# Designing a minibinder against a YbgC/FadM family thioesterase

The target was a YbgC/FadM family acyl-CoA thioesterase from a Rhodobiaceae bacterium.

Target sequence: MSAAWPDLAGRIGEDGVHRLGVRVYYEDTDFSGVVYHASFLRFMERGRSDFMRWTGIDHNDLMDADGGLAFAVRKMTIDFIGSAGIDDVLSIETWMGDMRGASMLVKQRVLLDGRPIMIADVKVALVTRSGKPRRMPLWLRKIFAPHAPEGADVDGPE

The site spanned the target's D98–S103 segment, nearby K123, the G131–M136 loop and the helix carrying L138, R141 and K142. The binder had 87 residues.

Starting binder sequence: GYEDENYAVDMLLKPLGDGRFTLEVEILNEDGVVVFEQKGLEFSEEETDEMVDSLLAEMTDFSDEEKEELKEGIKEELRFNFENPKL

Co-folded model of the target and the binder:
Amino acid sequence: MSAAWPDLAGRIGEDGVHRLGVRVYYEDTDFSGVVYHASFLRFMERGRSDFMRWTGIDHNDLMDADGGLAFAVRKMTIDFIGSAGIDDVLSIETWMGDMRGASMLVKQRVLLDGRPIMIADVKVALVTRSGKPRRMPLWLRKIFAPHAPEGADVDGPE
Amino acid sequence: GYEDENYAVDMLLKPLGDGRFTLEVEILNEDGVVVFEQKGLEFSEEETDEMVDSLLAEMTDFSDEEKEELKEGIKEELRFNFENPKL
Repeated sequence: MSAAWPDLAGRIGEDGVHRLGVRVYYEDTDFSGVVYHASFLRFMERGRSDFMRWTGIDHNDLMDADGGLAFAVRKMTIDFIGSAGIDDVLSIETWMGDMRGASMLVKQRVLLDGRPIMIADVKVALVTRSGKPRRMPLWLRKIFAPHAPEGADVDGPE
Repeated sequence: GYEDENYAVDMLLKPLGDGRFTLEVEILNEDGVVVFEQKGLEFSEEETDEMVDSLLAEMTDFSDEEKEELKEGIKEELRFNFENPKL
């Protein structure tokens, strides 16, 4: 069933990469029309949120589970490669790296005209309402498992 | 249960093939700070108890009571991974 207009949802491609379109508006830029570094973080958050929706995670299910659960960003490593300006249309790419017992790696890129202008690794952890780390319950791991890489190489110098 | 633990066990278990695994473990305190980590551990499922004992032996900054809590958390997560190999 196709969605009725308007449809704001991103899409997961055959390559397993979720893509969300974002147009740059004046509020995203400085006086010169260049996108703030902080604006990219907000675009990335939209990508992660939309990705979770596509994986089947219902926000209400998290809020109801175990007295209220949420994902918290623990660490971001970001390479700012290029810039964007007013009216640009960006593609926010999101896919999963390794899923751990209480955290997972979320990988993201921002593309302009098909070229990456930002690349990021984002470590997120499951937390309670008080911010205490929590092991992911089985139901949640089952939702993410199809999107996580299988049998990856042993850690080593790369 | 484990939702009341002082520490969270954040584990990544990956098969190497031939019935062996590699393990990364981080122990997080209540504030989400990593207070112990180990990478590159290799073992087979039958070596699990020995591997767990080895991990606990490296946790020199923990009390005996904390080590018992962590031992149970580590075993629970390993059991979960072995019972759910595709997750």

All structures and binding effects described here were computed, and none is an experimental finding. Each variant was made from, and compared with, the best design so far, called the baseline. Changes always refer to the binder.

## 1. F80L

F80L, in the second helix, was predicted to strengthen binding. Phenylalanine had rested against target L138 and R141. The smaller leucine kept the L138 contact, while binder L87 picked up R141 and binder K14 gained a hydrogen bond to the backbone of target G151. A less bulky hydrophobic side chain may have let its neighbors settle better. This variant became the baseline.

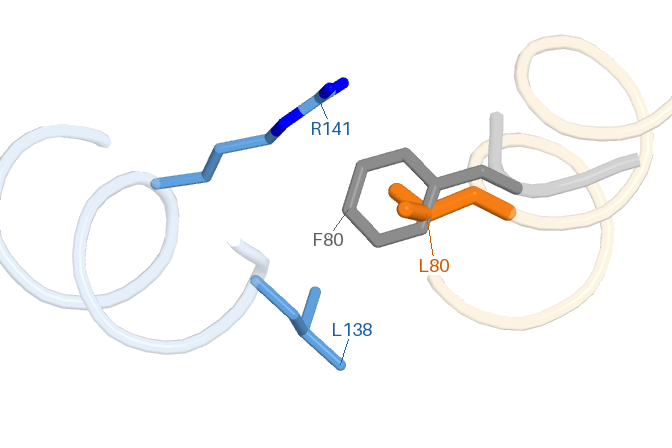
F80L beside target L138 and R141, with the old side chain in gray, the new one in orange and target residues in blue. In every panel, a dashed line is a polar contact in that particular model; a bond that most other predictions lack is treated as absent in the text.

## 2. E24R

E24R, in the second strand, was predicted to weaken binding sharply. The glutamate had formed a salt bridge with target R100, and the variant had no reliable binding pose. Reversing the charge probably turned attraction into repulsion.

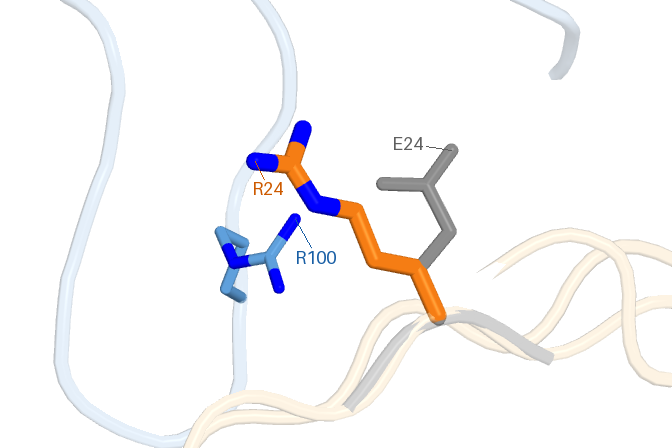
E24R near target R100, with the variant laid onto the earlier design's pose.

## 3. L87K

At the C-terminus, L87K was predicted to diminish binding. Leucine had nestled against target L138, R141 and K142, whereas lysine only grazed target E150. Arginine and lysine have hydrocarbon stems on which a leucine can pack, but their charged tips probably discouraged another positive residue.

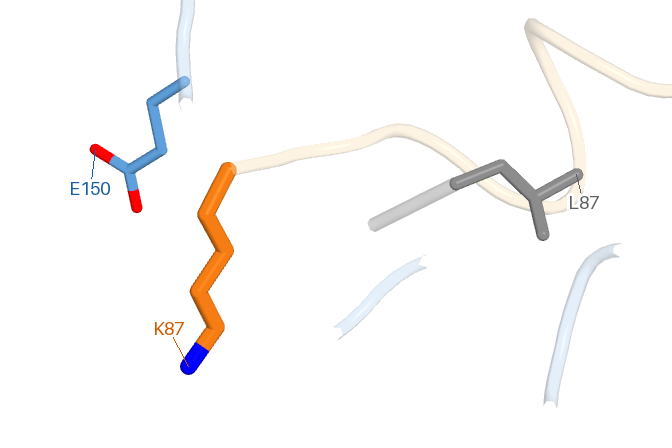
L87K and target E150, with the old binder laid onto the new pose.

## 4. S63D

The loop change S63D left predicted binding essentially unchanged. Neither side chain made lasting contact with the target, so the added charge had no evident partner. The baseline kept its serine.

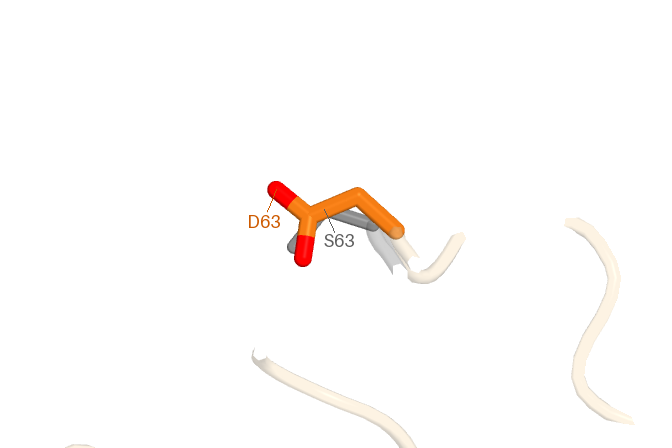
S63D, with no target residue close enough to be drawn.

## 5. V9Q, D10Y and M11Q

Together, V9Q, D10Y and M11Q in the first strand were predicted to diminish binding greatly. No dependable pose emerged. Binder D10 had formed a salt bridge with target R100 and hydrogen bonds to the target's G101–S103 backbone and S103 side chain, a network that bulky, neutral tyrosine was unlikely to reproduce. Binder V9 had only brushed the target, and M11 had bonded to target G101 through its backbone. Losing the aspartate was thus a plausible cause, though not an isolated one.

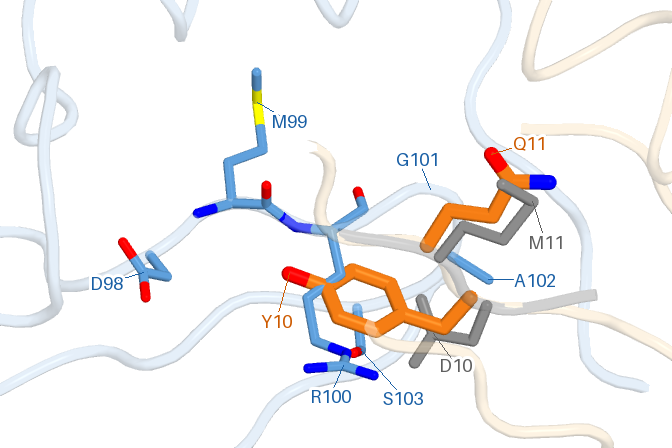
D10Y and M11Q near target D98–S103, with the variant laid onto the earlier design's pose.

## 6. D10N, D31P and E77I

Combining D10N, D31P and E77I was predicted to weaken binding severely, and left the pose uncertain. Asparagine resembles aspartate in shape but lacks the charge that had paired with target R100. In the second helix, isoleucine could not replace the salt bridges from binder E77 to target R135 and R141. Proline may also have strained the loop at position 31, which had scarcely met target R74. These effects could not be separated.

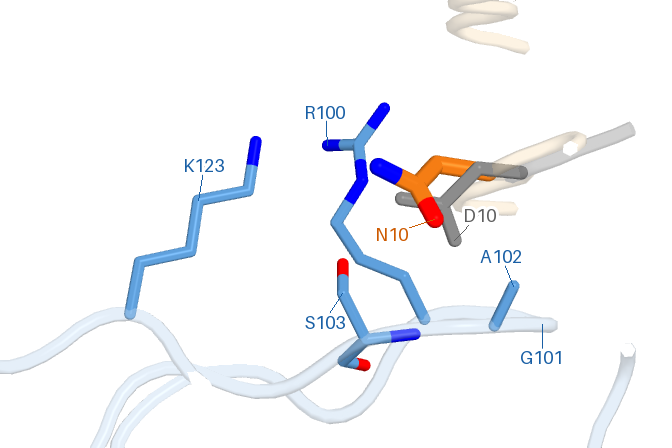
D10N near target R100–S103 and K123, with the variant laid onto the earlier design's pose.

## 7. D4Q, V9Y and E30I

The variant carrying D4Q, V9Y and E30I was predicted to weaken binding substantially. In its loop, binder I30 still lay against target K132 but lacked the glutamate's salt bridge. Binder Y9 packed on target R135 while E77 stopped doing so, suggesting crowding, and binder K14 lost its bond to target G151. Position 4 stayed clear of the target. Gains elsewhere, including a salt bridge from binder D10 to target K123, evidently did not compensate.

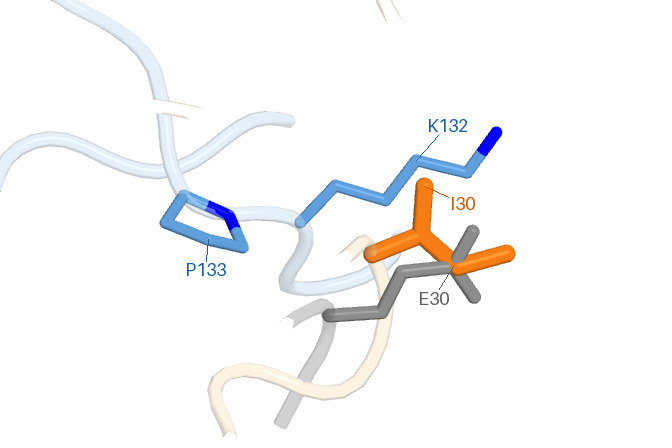
E30I beside target K132 and P133.

## 8. V9A, E76R and E77F

V9A, E76R and E77F were jointly predicted to diminish binding steeply. The variant could not be placed with confidence. Phenylalanine removed the charge that had engaged target R135 and R141, and arginine added a positive charge beside R135. Both probably suited this basic patch poorly, although alanine could also have unsettled the first strand.

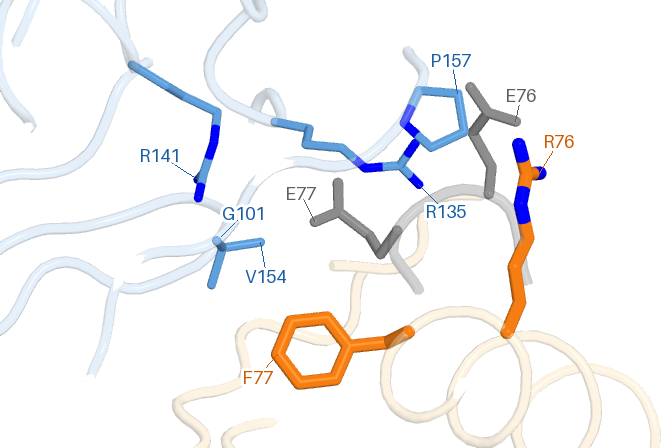
E77F and E76R with target G101, R135, R141, V154 and P157.

## 9. E26Q

E26Q, in the second strand, made little difference to predicted binding. A hydrogen bond to target K123 replaced the salt bridge, and binder Y2 gained a backbone hydrogen bond with target R134. A neutral polar group appeared sufficient here, but the change was not retained.

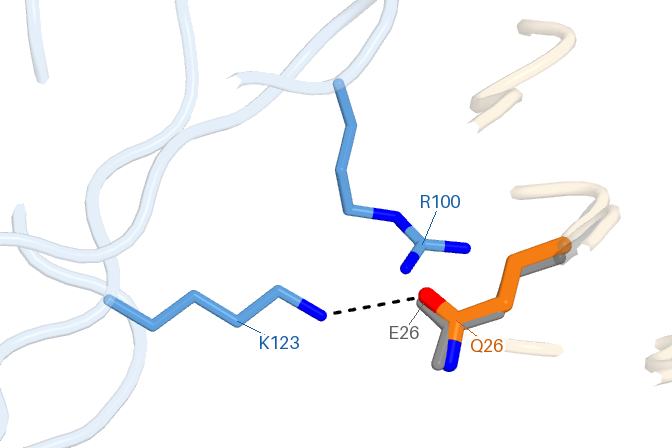
E26Q near target R100 and K123.

## 10. E3K

With E3K in the N-terminal loop, predicted binding stayed about level. The glutamate had sat near the like-charged target D66 and made a backbone hydrogen bond with target K132. Lysine only skimmed target R134, while binder D4 formed salt bridges with target K132 and R134. The loop seemed to trade one set of contacts for another, and the baseline stood.

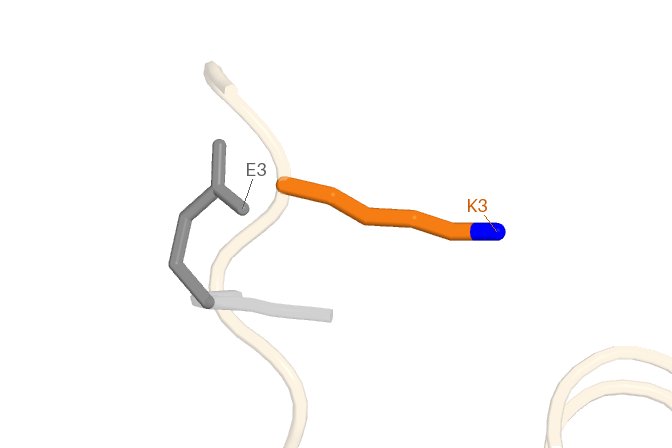
E3K, with the old binder laid onto the new pose and no target residue close enough to be drawn.

## 11. D10S, E26K and D31M

D10S, E26K and D31M together were predicted to weaken binding drastically. No convincing pose remained. Serine was probably too short to sustain the aspartate's network around target R100–S103, and lysine put a like charge opposite target K123. Methionine replaced only a glancing contact with target R74. The tolerance of glutamine at position 26 gave no assurance about a full charge reversal, whose own effect remained unknown.

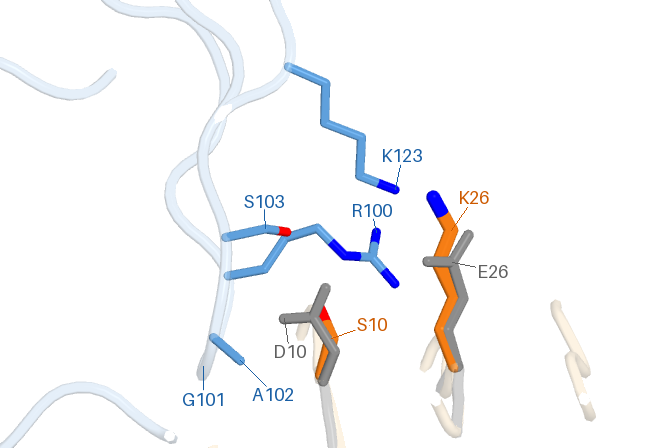
D10S and E26K near target R100–S103 and K123, with the variant laid onto the earlier design's pose.

## 12. E30R

On its own, E30R was predicted to diminish binding markedly. The glutamate had packed against target K132 and paired with its charge, whereas the arginine variant had no trustworthy pose. Repulsion from that lysine was a likely explanation.

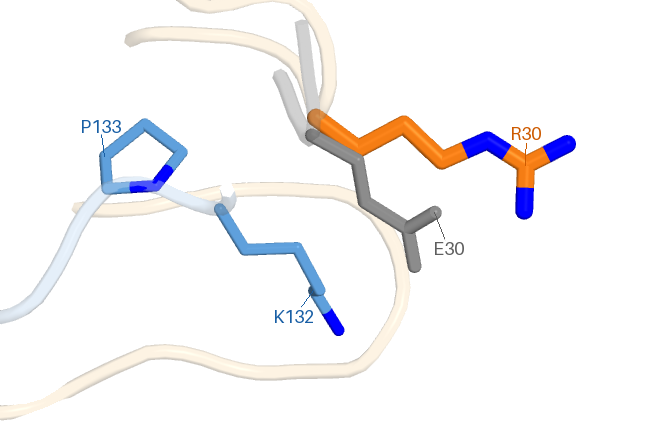
E30R beside target K132 and P133.

## 13. K86R

Near the C-terminus, K86R had no appreciable effect on predicted binding. Lysine had lightly touched target A145. Arginine formed a salt bridge with target E150, but binder L87 lost its packing on target K142. The gain and loss may have cancelled, and the change was not kept.

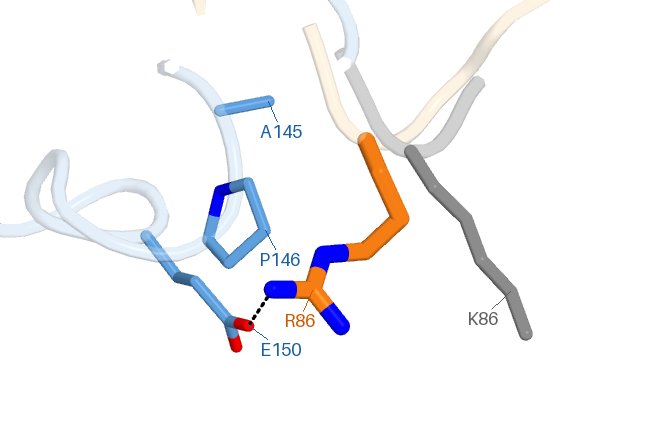
K86R near target A145, P146 and E150.

## 14. V9W, D31N and G73E

The combination of V9W, D31N and G73E was predicted to weaken binding considerably. Its pose was unresolved. Binder G73, in the second helix, had made a backbone hydrogen bond with target R135, and V9 had lain at the fringe of the same residue. Larger side chains at either position may have obstructed this approach. The contribution of D31N could not be distinguished.

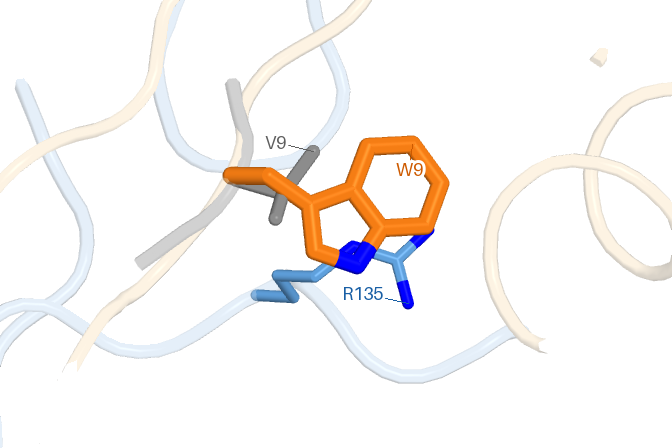
V9W beside target R135.

## 15. L12A, E77A and L87M

L12A, E77A and L87M were predicted to diminish binding heavily, with no secure pose. The alanines removed most of a first-strand side chain that had packed on target D98 and R100, along with the carboxylate that had engaged target R135 and R141. Methionine preserved the hydrophobic character of position 87, so it seemed the least likely cause.

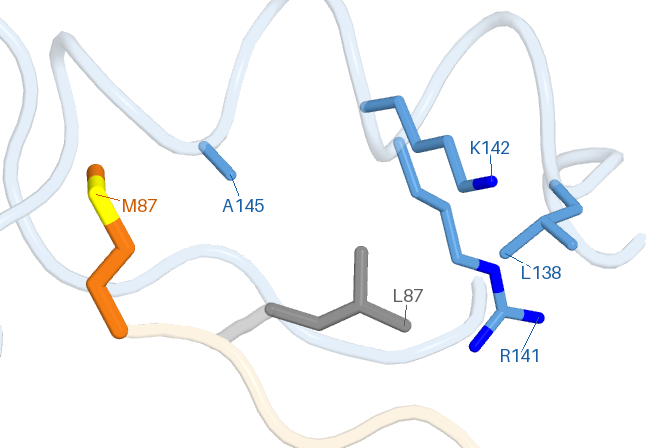
L87M near target L138, R141, K142 and A145, with the variant laid onto the earlier design's pose.

## 16. N6S, D31N and E76Q

N6S, D31N and E76Q together were predicted to boost binding. Binder E76 had hardly reached target R135, but glutamine formed a hydrogen bond with it. In the loops, binder S6 now brushed target K132 and N31 lost the faint contact with target R74. Binder K14 also stopped packing on target G151. The new hydrogen bond may have helped, but no change could be credited alone. D31N was at least tolerable here, pointing toward V9W or G73E as the trouble in variant 14. All three changes were kept.

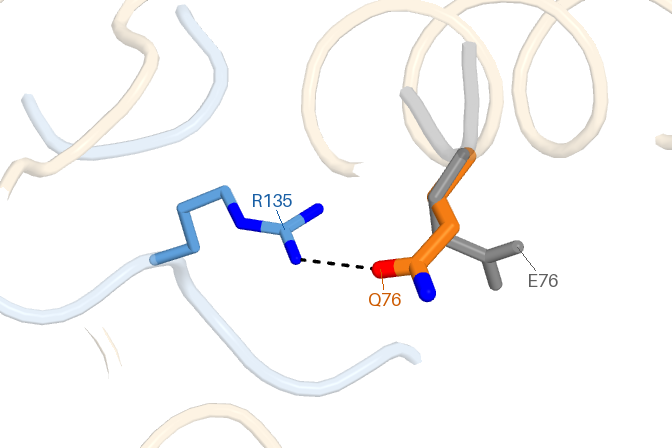
E76Q beside target R135.

## The final design

The best design carried N6S, D31N, E76Q and F80L. It was predicted to bind far more strongly than the starting design, with a confidently modelled interface.

Final binder sequence: GYEDESYAVDMLLKPLGDGRFTLEVEILNENGVVVFEQKGLEFSEEETDEMVDSLLAEMTDFSDEEKEELKEGIKQELRLNFENPKL

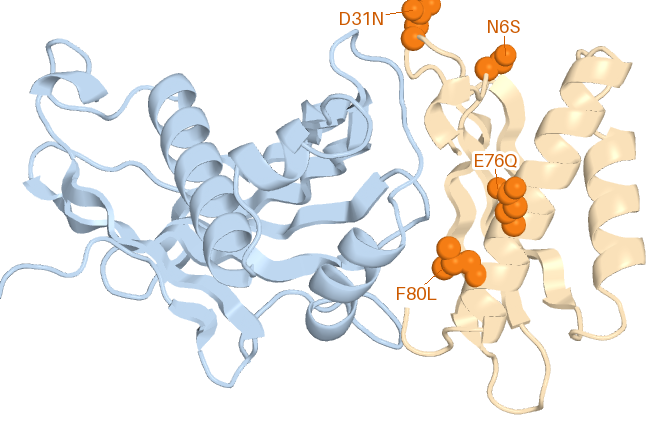
The final complex, with the target in pale blue, the binder in pale orange and side chains differing from the start as orange spheres.

## What this target wants from a binder

The predictions favored acidic side chains facing the target's basic residues. Binder D10 and E24 engaged target R100, with D10 also bonding to target G101–S103, and binder E77 paired with target R135 and R141. The case for D10 and E77 rested on their contacts and on combined changes. Glutamate was also preferred at binder position 30, although in the final model it only packed against target K132. Neutral glutamine sufficed at position 26, opposite target K123, and belonged to the best design at position 76, opposite target R135.

Hydrophobic packing completed the interface: binder A8 and L28 on target P133, L12 on target D98 and R100, and leucines at 80 and 87 on the target helix. Leucine was favored over phenylalanine at 80.

The clearest things to avoid were positive charges at binder positions 24, 30 and 87. Replacing V9 or G73 also looked risky, though neither was changed alone. The changes tried at positions 3, 63 and 86 were tolerated without predicted benefit.